# Nanobody edits against a DUF5655 domain-containing protein

The target was a DUF5655 domain-containing protein from Actinomycetota.

Target sequence: MDRWTVEDALEDSRCGLAVHEAVLAALRTAGPVEVHPTRTQVAYRRRRAFAWLWWPGRWLRHPTADVVLTVSLGRVDDSPRWKEVVHPTRLHWVHHLEVSTAADVDAQVAAWLREAYDRAG

Starting nanobody, numbered sequentially rather than by an antibody scheme: DVQLVESGGGVVQPGGSLRLSCVASGYTYSGYDMGWYRQAPGKEREKVAHIDGDGNTKYADSAKGRFTISRDESKNTVYLQMNSLRPEDTAAYYCRAVDPITEFSYWGQGTLVTVSS

Structure prediction before any mutation:
């Protein structure tokens, strides 16, 4: 299949579609965002991707979260909510947030998404 | 933090064998596409072998039939078994991990392989 849907990428999660809608709602005031699903994840893009939503069960036998929201920032954020932060390039720190329900996309997460969005323009 | 540490390099005679190891760490590393690259002095870095998250492998023409990439998920390790080594295999060998979600790459520091009489 040359084209994938958000549903395809998140089909095995319990709450992935609801979390996706919450991410879009959190970004509504920031401006236009492109949604780019693949077989394995949903990417949120401006000139480049700045956040990704994905189902960890594809890679882990016993995932601890239903979905993971990954956010690229220009800095390390030291919140204890991040499961892991990695530094793949000089300018990008990739932050992984374990998400169990759409309510986990709260004001703090919206602020992180907004920061990532602004930086990707 | 994703870190890749290569080991197993050394000096070996032509026709000999070496097994390189790449130990990976990180929350999601098990889903990463893994590969081995090499760079001889004065040359461009080139892909040698690749193994994806599903275990599918692919090799450069120069490595086919002599090198085998494999993966041990329980040890977070990718191996490169190098047999029938030739002087032209002399290079620094690097492990690469590609995040299937973000497509960012992570590289190890390298391990030196020298094949000489």
């Amino acid at each position: 299949m040359d084209r994938w849907t958000v549903e395809d990428a998140l089909e095995d999660s319990r709450c992935g579609l609801a979390v996706h809608e919450a991410v879009l709602a959190a970004l509504r005031t920031a401006g236009p965002v492109e949604v780019h699903p693949t077989r394995t994840q949903v990417a949120y893009r401006r000139r480049r991707a700045f956040a990704w939503l994905w189902w960890p069960g594809r890679w882990l036998r016993h995932p601890t979260a239903d979905v993971v929201l990954t956010v690229s920032l220009g800095r390390v954020d030291d919140s204890p909510r991040w499961k892991e932060v990695v530094h793949p390039t000089r300018l990008h720190w990739v932050h992984h947030l374990e998400v169990s329900t759409a309510a986990d996309v709260d004001a703090q997460v919206a602020a992180w998404l907004r920061e990532a969005y602004d930086r990707a323009g | 933090d994703v870190q890749l540490v290569e080991s197993g390099g050394g000096v070996v005679q032509p026709g000999g064998s070496l097994r390189l190891s790449c130990v990976a760490s990180g929350y999601t590393y098990s889903g990463y596409d893994m590969g081995w690259y090499r760079q001889a002095p004065g040359k461009e870095r080139e892909k040698v072998a690749h193994i994806d998250g599903d275990g599918n492998t692919k090799y450069a023409d120069s490595a086919k039939g002599r090198f085998t990439i494999s993966r041990d998920e329980s040890k977070n390790t990718v191996y490169l078994q190098m047999n029938s080594l030739r002087p032209e295999d002399t290079a620094a060998y690097y492990c690469r991990a590609v995040d299937p979600i973000t497509e960012f790459s992570y590289w190890g520091q390298g391990t030196l392989v020298t094949v000489s009489s």

All structures and outcomes below were computed rather than measured, and real binding may differ.

## 1. p.Gly31Val

The binder's Gly31, in CDR1, only grazed target Trp59. With valine there, the predicted effect was positive, and the mutant became the parent. Val31 also made little contact, but binder Thr28 gained hydrogen bonds to target Glu84, binder Tyr29 reached target Leu60, and binder Tyr27 drew back from target Lys83 and Glu84. Replacing the flexible glycine probably helped by rearranging the loop.

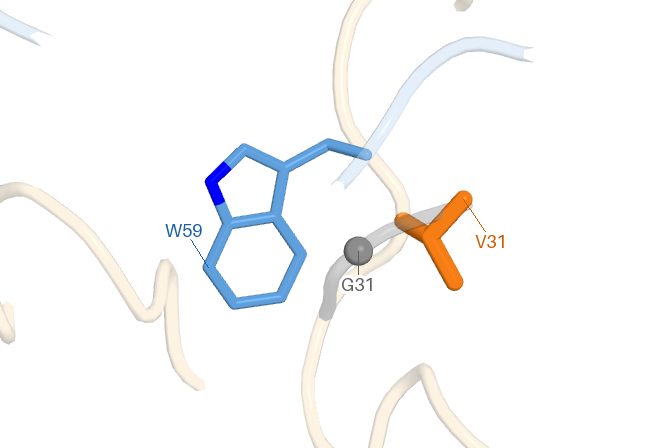
The p.Gly31Val edit beside target Trp59, with the old residue in gray, the new in orange and the target in blue. Each close-up shows one of several predicted models, with close polar atoms joined by dashes; the text goes by what most predictions agree on, which may be fewer bonds.

## 2. p.Thr102Leu

Thr102, in CDR3, rested against Trp52 on a target strand. The calculation strongly disfavored leucine, and the parent was kept. The mutant could not be placed reliably on the target, possibly because this site had no room for a longer side chain or depended on the threonine hydroxyl.

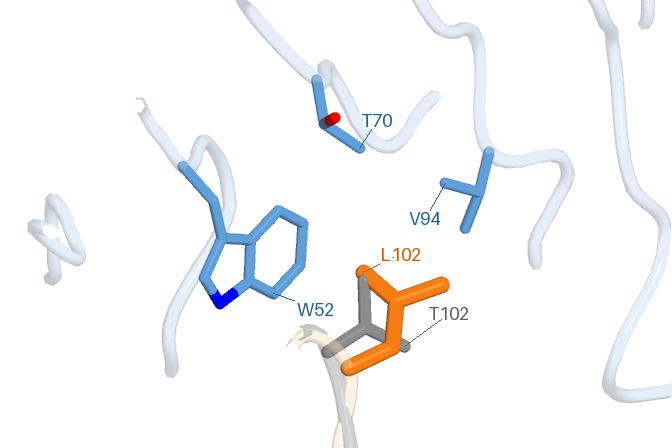
The p.Thr102Leu edit with target Trp52, Thr70 and Val94.

## 3. p.Phe104Leu and p.Ser105Gly

In CDR3, Phe104 covered target Pro88, Thr89, His92 and Val94, while Ser105 brushed Pro88. This mutant was expected to be a weaker binder and was dropped. Leu104 retained only Pro88, although binder Asp1 gained contact with target His87. Losing the broad aromatic ring was a likely cause, but Gly105 may also have loosened the loop.

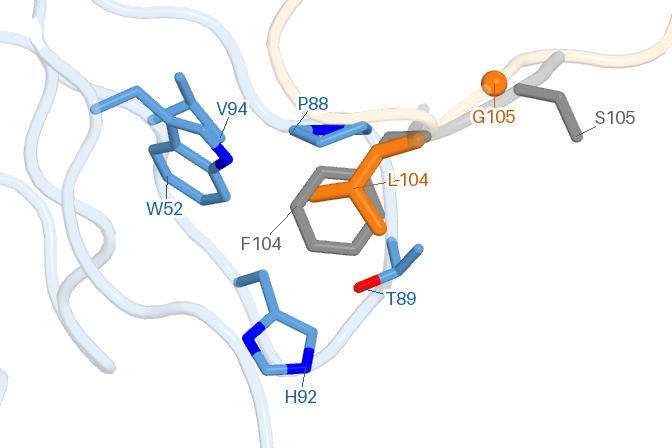
The p.Phe104Leu and p.Ser105Gly edits with target Pro88, Thr89, His92 and Val94.

## 4. p.Thr28Ile and p.Tyr29Gly

In CDR1, Thr28 hydrogen-bonded to target Glu84. Its neighbor Tyr29 lay against target Trp54, Leu60, Val68, Lys83, Glu84, His96 and Glu98, hydrogen-bonding to the last. The predicted effect was roughly neutral, so the parent stayed. Gly29 made no lasting contact, but Ile28 met target Trp54 and His96, and binder Tyr27 engaged target Leu60, Lys83 and Glu84. These neighbors apparently compensated for the missing ring.

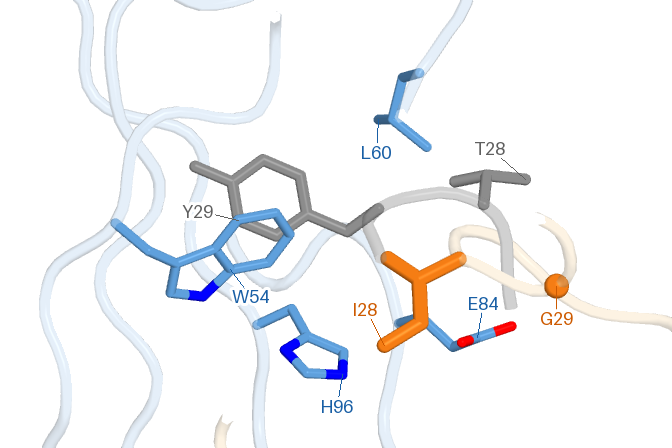
The p.Thr28Ile and p.Tyr29Gly edits with target Trp54, Leu60, Glu84 and His96, the parent overlaid on the mutant's pose.

## 5. p.Tyr32Gly and p.Ile101Glu

Tyr32, in CDR1, skimmed target Val86. Ile101, in CDR3, sat among target Trp52, Trp54 and Trp59 and formed backbone hydrogen bonds to target Gln41 and Trp52. The predicted effect was strongly negative, and neither edit was kept. No dependable binding arrangement emerged. Burying a carboxylate among tryptophans was probably costly, though removing Tyr32 may have contributed.

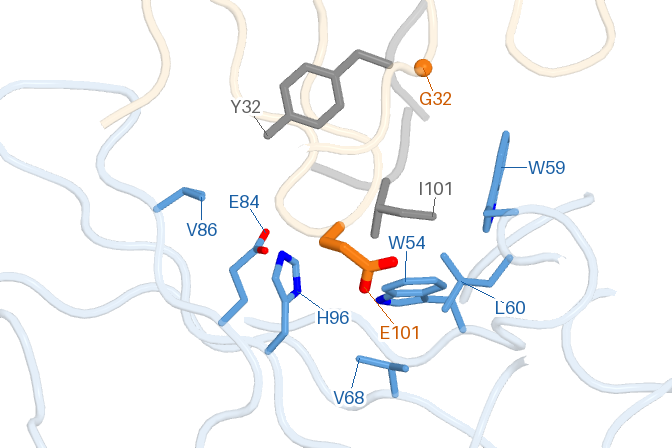
The p.Tyr32Gly and p.Ile101Glu edits overlaid on the parent's pose, with target residues including Trp54, Trp59 and Val86.

## 6. p.Ser30Gly and p.Pro100Val

Ser30, in CDR1, had no stable target contact, and Pro100, in CDR3, leaned on Trp59 in a target helix. The calculation favored this mutant, which became the parent. Val100 preserved the Trp59 contact, Gly30 stayed unengaged, and binder Asp1 gained packing and a hydrogen bond at target His87. Extra backbone freedom may have let the loops settle, but neither edit was tested alone.

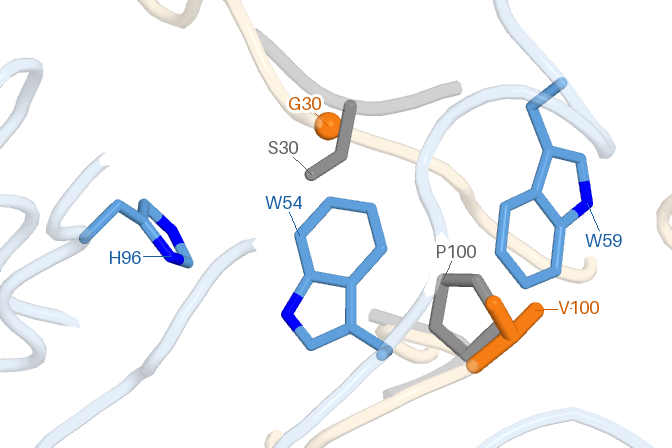
The p.Ser30Gly and p.Pro100Val edits with target Trp54, Trp59 and His96.

## 7. p.Val31Gly

In this parent, CDR1 residue Val31 packed against target Trp59. The reversion was expected to be a weaker binder, so valine stayed. Gly31 scarcely reached the tryptophan, suggesting that valine supplied useful hydrophobic contact as well as any effect on loop shape.

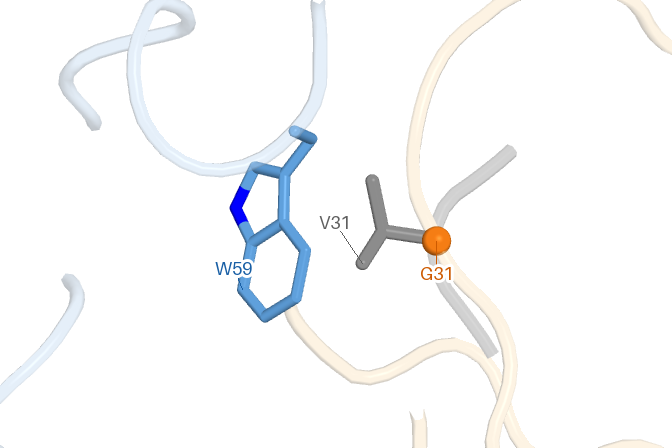
The p.Val31Gly edit beside target Trp59.

## 8. p.Tyr106Ile

Tyr106, at the end of CDR3, lay against Pro88 in a target loop. Isoleucine was heavily disfavored by the calculation and was not adopted. Ile106 touched target Val86 as well as Pro88, but binder Asp1 lost target His87, and binder Asp54 lost its salt bridge to target Arg39. Aromatic rings pack well on proline, and this pairing may have helped orient the whole nanobody.

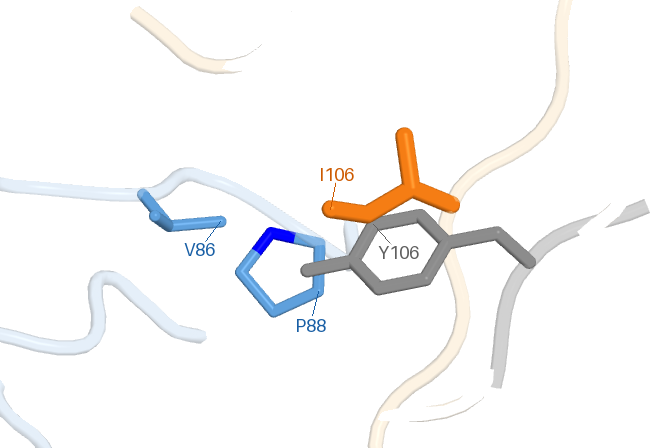
The p.Tyr106Ile edit with target Val86 and Pro88.

## 9. p.Thr102Leu and p.Tyr106Phe

In CDR3, Thr102 contacted target Trp52, and Tyr106 contacted target Pro88. A large negative effect was predicted, leaving the parent unchanged. The mutant's position on the target was uncertain. Leu102 alone had behaved the same way, so it was the likelier cause, and little could be learned about Phe106.

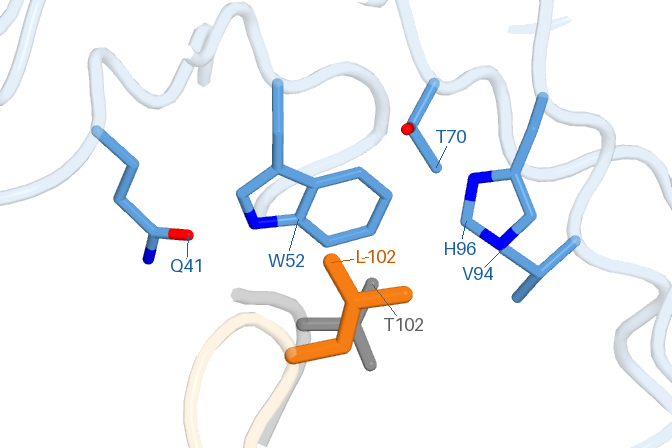
The p.Thr102Leu edit with target Gln41, Trp52, Thr70, Val94 and His96.

## 10. p.Ile101Leu and p.Thr102Ile

CDR3 residue Ile101 nestled against target Gln41, Trp52, Trp54 and Trp59, with binder Thr102 also on Trp52. The mutant was expected to be a much weaker binder and was discarded. It yielded no reliable complex. Both replacements were hydrophobic, so precise shape or the threonine hydroxyl probably mattered, although the two edits could not be separated.

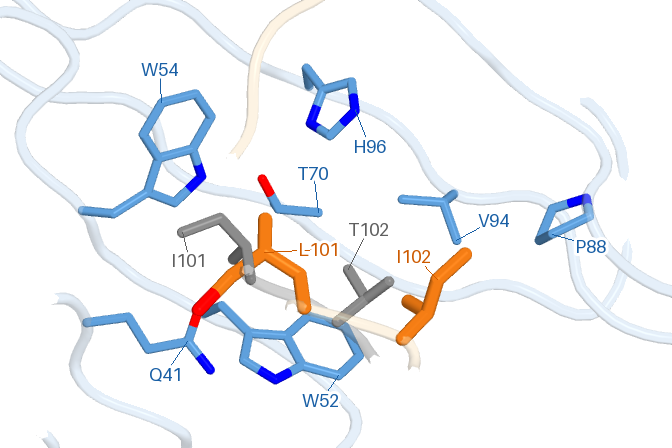
The p.Ile101Leu and p.Thr102Ile edits with target residues including Gln41, Trp52 and Trp54.

## 11. p.Ser105Thr and p.Tyr106Leu

Both CDR3 residues faced target Pro88, Ser105 loosely and Tyr106 closely. The calculation disfavored the pair, and the parent stood. Thr105 and Leu106 made similar contacts, while binder Tyr29 gained a hydrogen bond to target Thr64 and binder Asp1 lost target His87. As with isoleucine, an aliphatic side chain may have been a poor substitute for the ring.

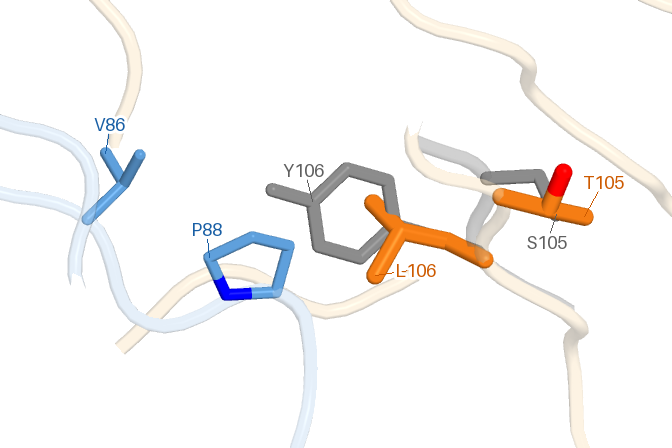
The p.Ser105Thr and p.Tyr106Leu edits with target Val86 and Pro88.

## 12. p.Asp54Ser and p.Tyr106Lys

Asp54, in CDR2, formed salt bridges with target Arg39 and Arg58, while binder Tyr106 rested on target Pro88. The predicted effect was negative, and both edits were dropped. Ser54 had no persistent partner, and Lys106 only grazed Pro88. Lost charge pairing, lost packing or both could have been responsible.

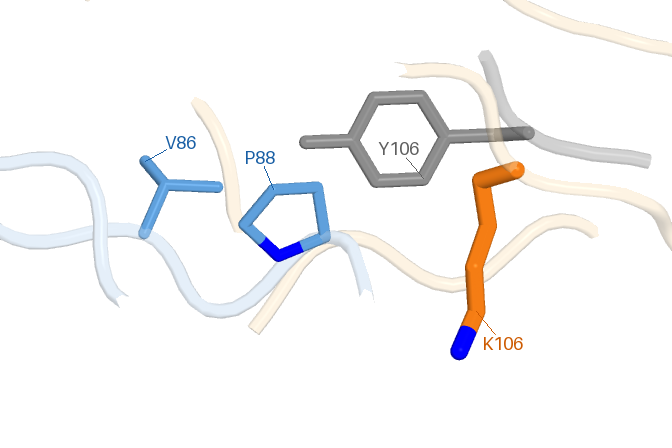
The p.Tyr106Lys edit with target Val86 and Pro88.

## 13. p.Tyr27Thr

Tyr27, in CDR1, made only glancing contact with target Glu84. The mutant was expected to bind about as well as the parent, which was retained. Thr27 hydrogen-bonded to Glu84, but that bond may merely have replaced interactions with water.

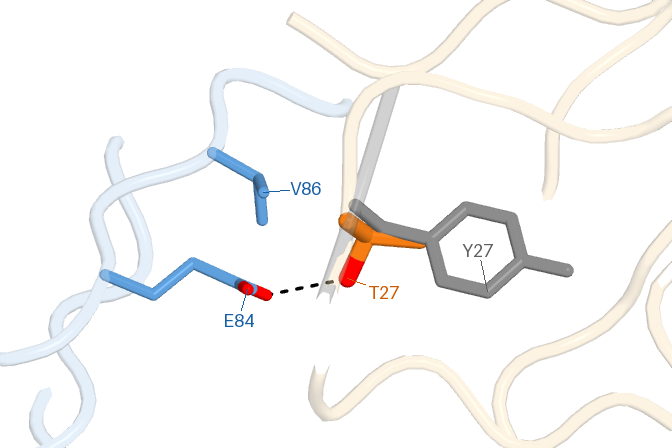
The p.Tyr27Thr edit with target Glu84 and Val86.

## 14. p.Tyr29Phe and p.Tyr32Phe

In CDR1, Tyr29 occupied the patch formed by target Trp54, Leu60, Val68, Lys83, His96 and Glu98, whereas Tyr32 had no consistent contact. Expected to be a stronger binder, this mutant became the parent. Phe29 kept the packing and a backbone hydrogen bond to target Glu84 but lost the hydrogen bond to Glu98. Binder Tyr27 engaged target Glu84, Val86 and His96, while binder Ile101 left target Trp59. The partly hydrophobic patch may have suited a less polar ring, but the edits shared the credit.

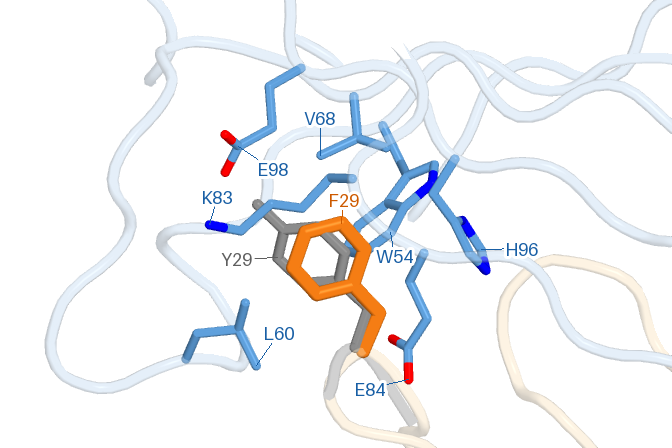
The p.Tyr29Phe edit with target Trp54, Leu60, Val68, Lys83, Glu84, His96 and Glu98.

## 15. p.Phe29Tyr and p.Asp99Thr

Binder Phe29 filled that same patch, and Asp99, in CDR3, had no lasting target contact. The calculation strongly disfavored this mutant, and it was set aside. Tyr29 regained its hydrogen bond to target Glu98 and binder Ile101 returned to target Trp59, but binder Tyr27 lost its recent contacts. These shifts did not clearly explain so large a decline; Asp99 may have supported the shape of CDR3.

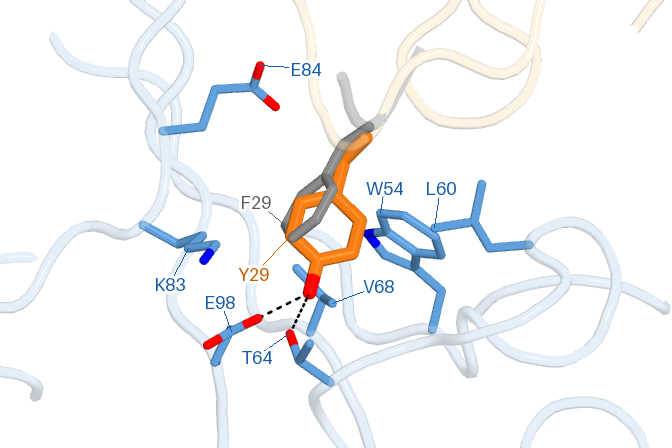
The p.Phe29Tyr edit with target residues including Trp54, Leu60, Glu84 and Glu98.

## 16. p.Val31Gly

CDR1 residue Val31 still lay against target Trp59. In this parent, the predicted effect of glycine was strongly negative, and valine was retained. Gly31 lost that contact, binder Val2 left target Val86, and binder Tyr27 left target His96, although binder Ile101 regained Trp59. Valine therefore seemed to help position other binder residues too.

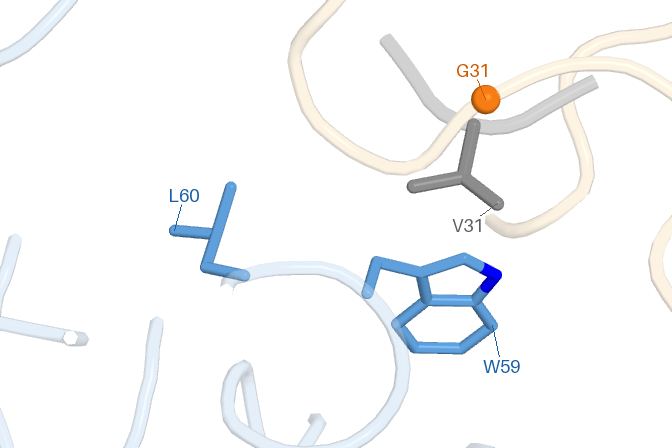
The p.Val31Gly edit with target Trp59 and Leu60.

## Resulting design and target preferences

The best design was mutant 14, carrying p.Tyr29Phe, p.Ser30Gly, p.Gly31Val, p.Tyr32Phe and p.Pro100Val. It was expected to be a much stronger binder than the starting nanobody, and its interface was predicted with moderate confidence.

Final sequence: DVQLVESGGGVVQPGGSLRLSCVASGYTFGVFDMGWYRQAPGKEREKVAHIDGDGNTKYADSAKGRFTISRDESKNTVYLQMNSLRPEDTAAYYCRAVDVITEFSYWGQGTLVTVSS

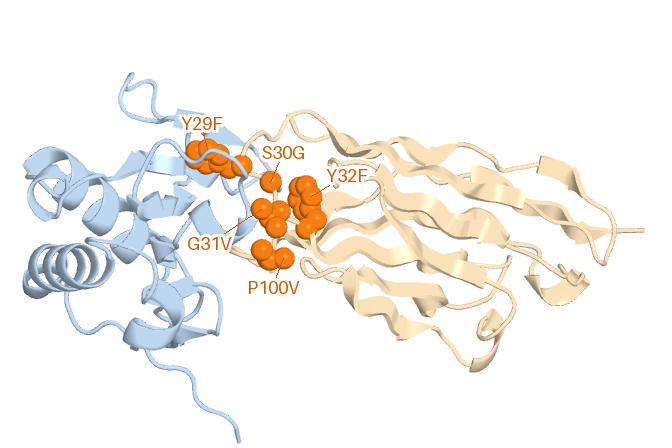
The final complex, with the target in pale blue, the binder in pale orange and side chains that differ from the start as orange spheres.

The predictions favored compact, branched side chains against the target's Trp52, Trp54 and Trp59, supplied by binder Val31, Val100, Ile101 and Thr102. They also favored aromatic binder residues around that core: Phe29 on the patch around target Leu60 and Val68, and Phe104 and Tyr106 at target Pro88. Polar contacts came from binder Thr28 to target Glu84, binder Tyr27 to target His96, and the binder's acidic Asp54 to target Arg39 and Arg58. Of the retained edits, only Val31 was shown to help on its own.

The calculation argued against glycine at binder position 31, leucine at 102 and isoleucine at 106. Paired edits also cautioned, less directly, against charge or altered branching at 101, a smaller side chain at 104, other nonaromatic residues at 106, and removal of Asp54 or Asp99. Overall, the predictions left room to reshape positions 27 to 30 of CDR1 but favored preserving the CDR3 contact residues from Ile101 onward.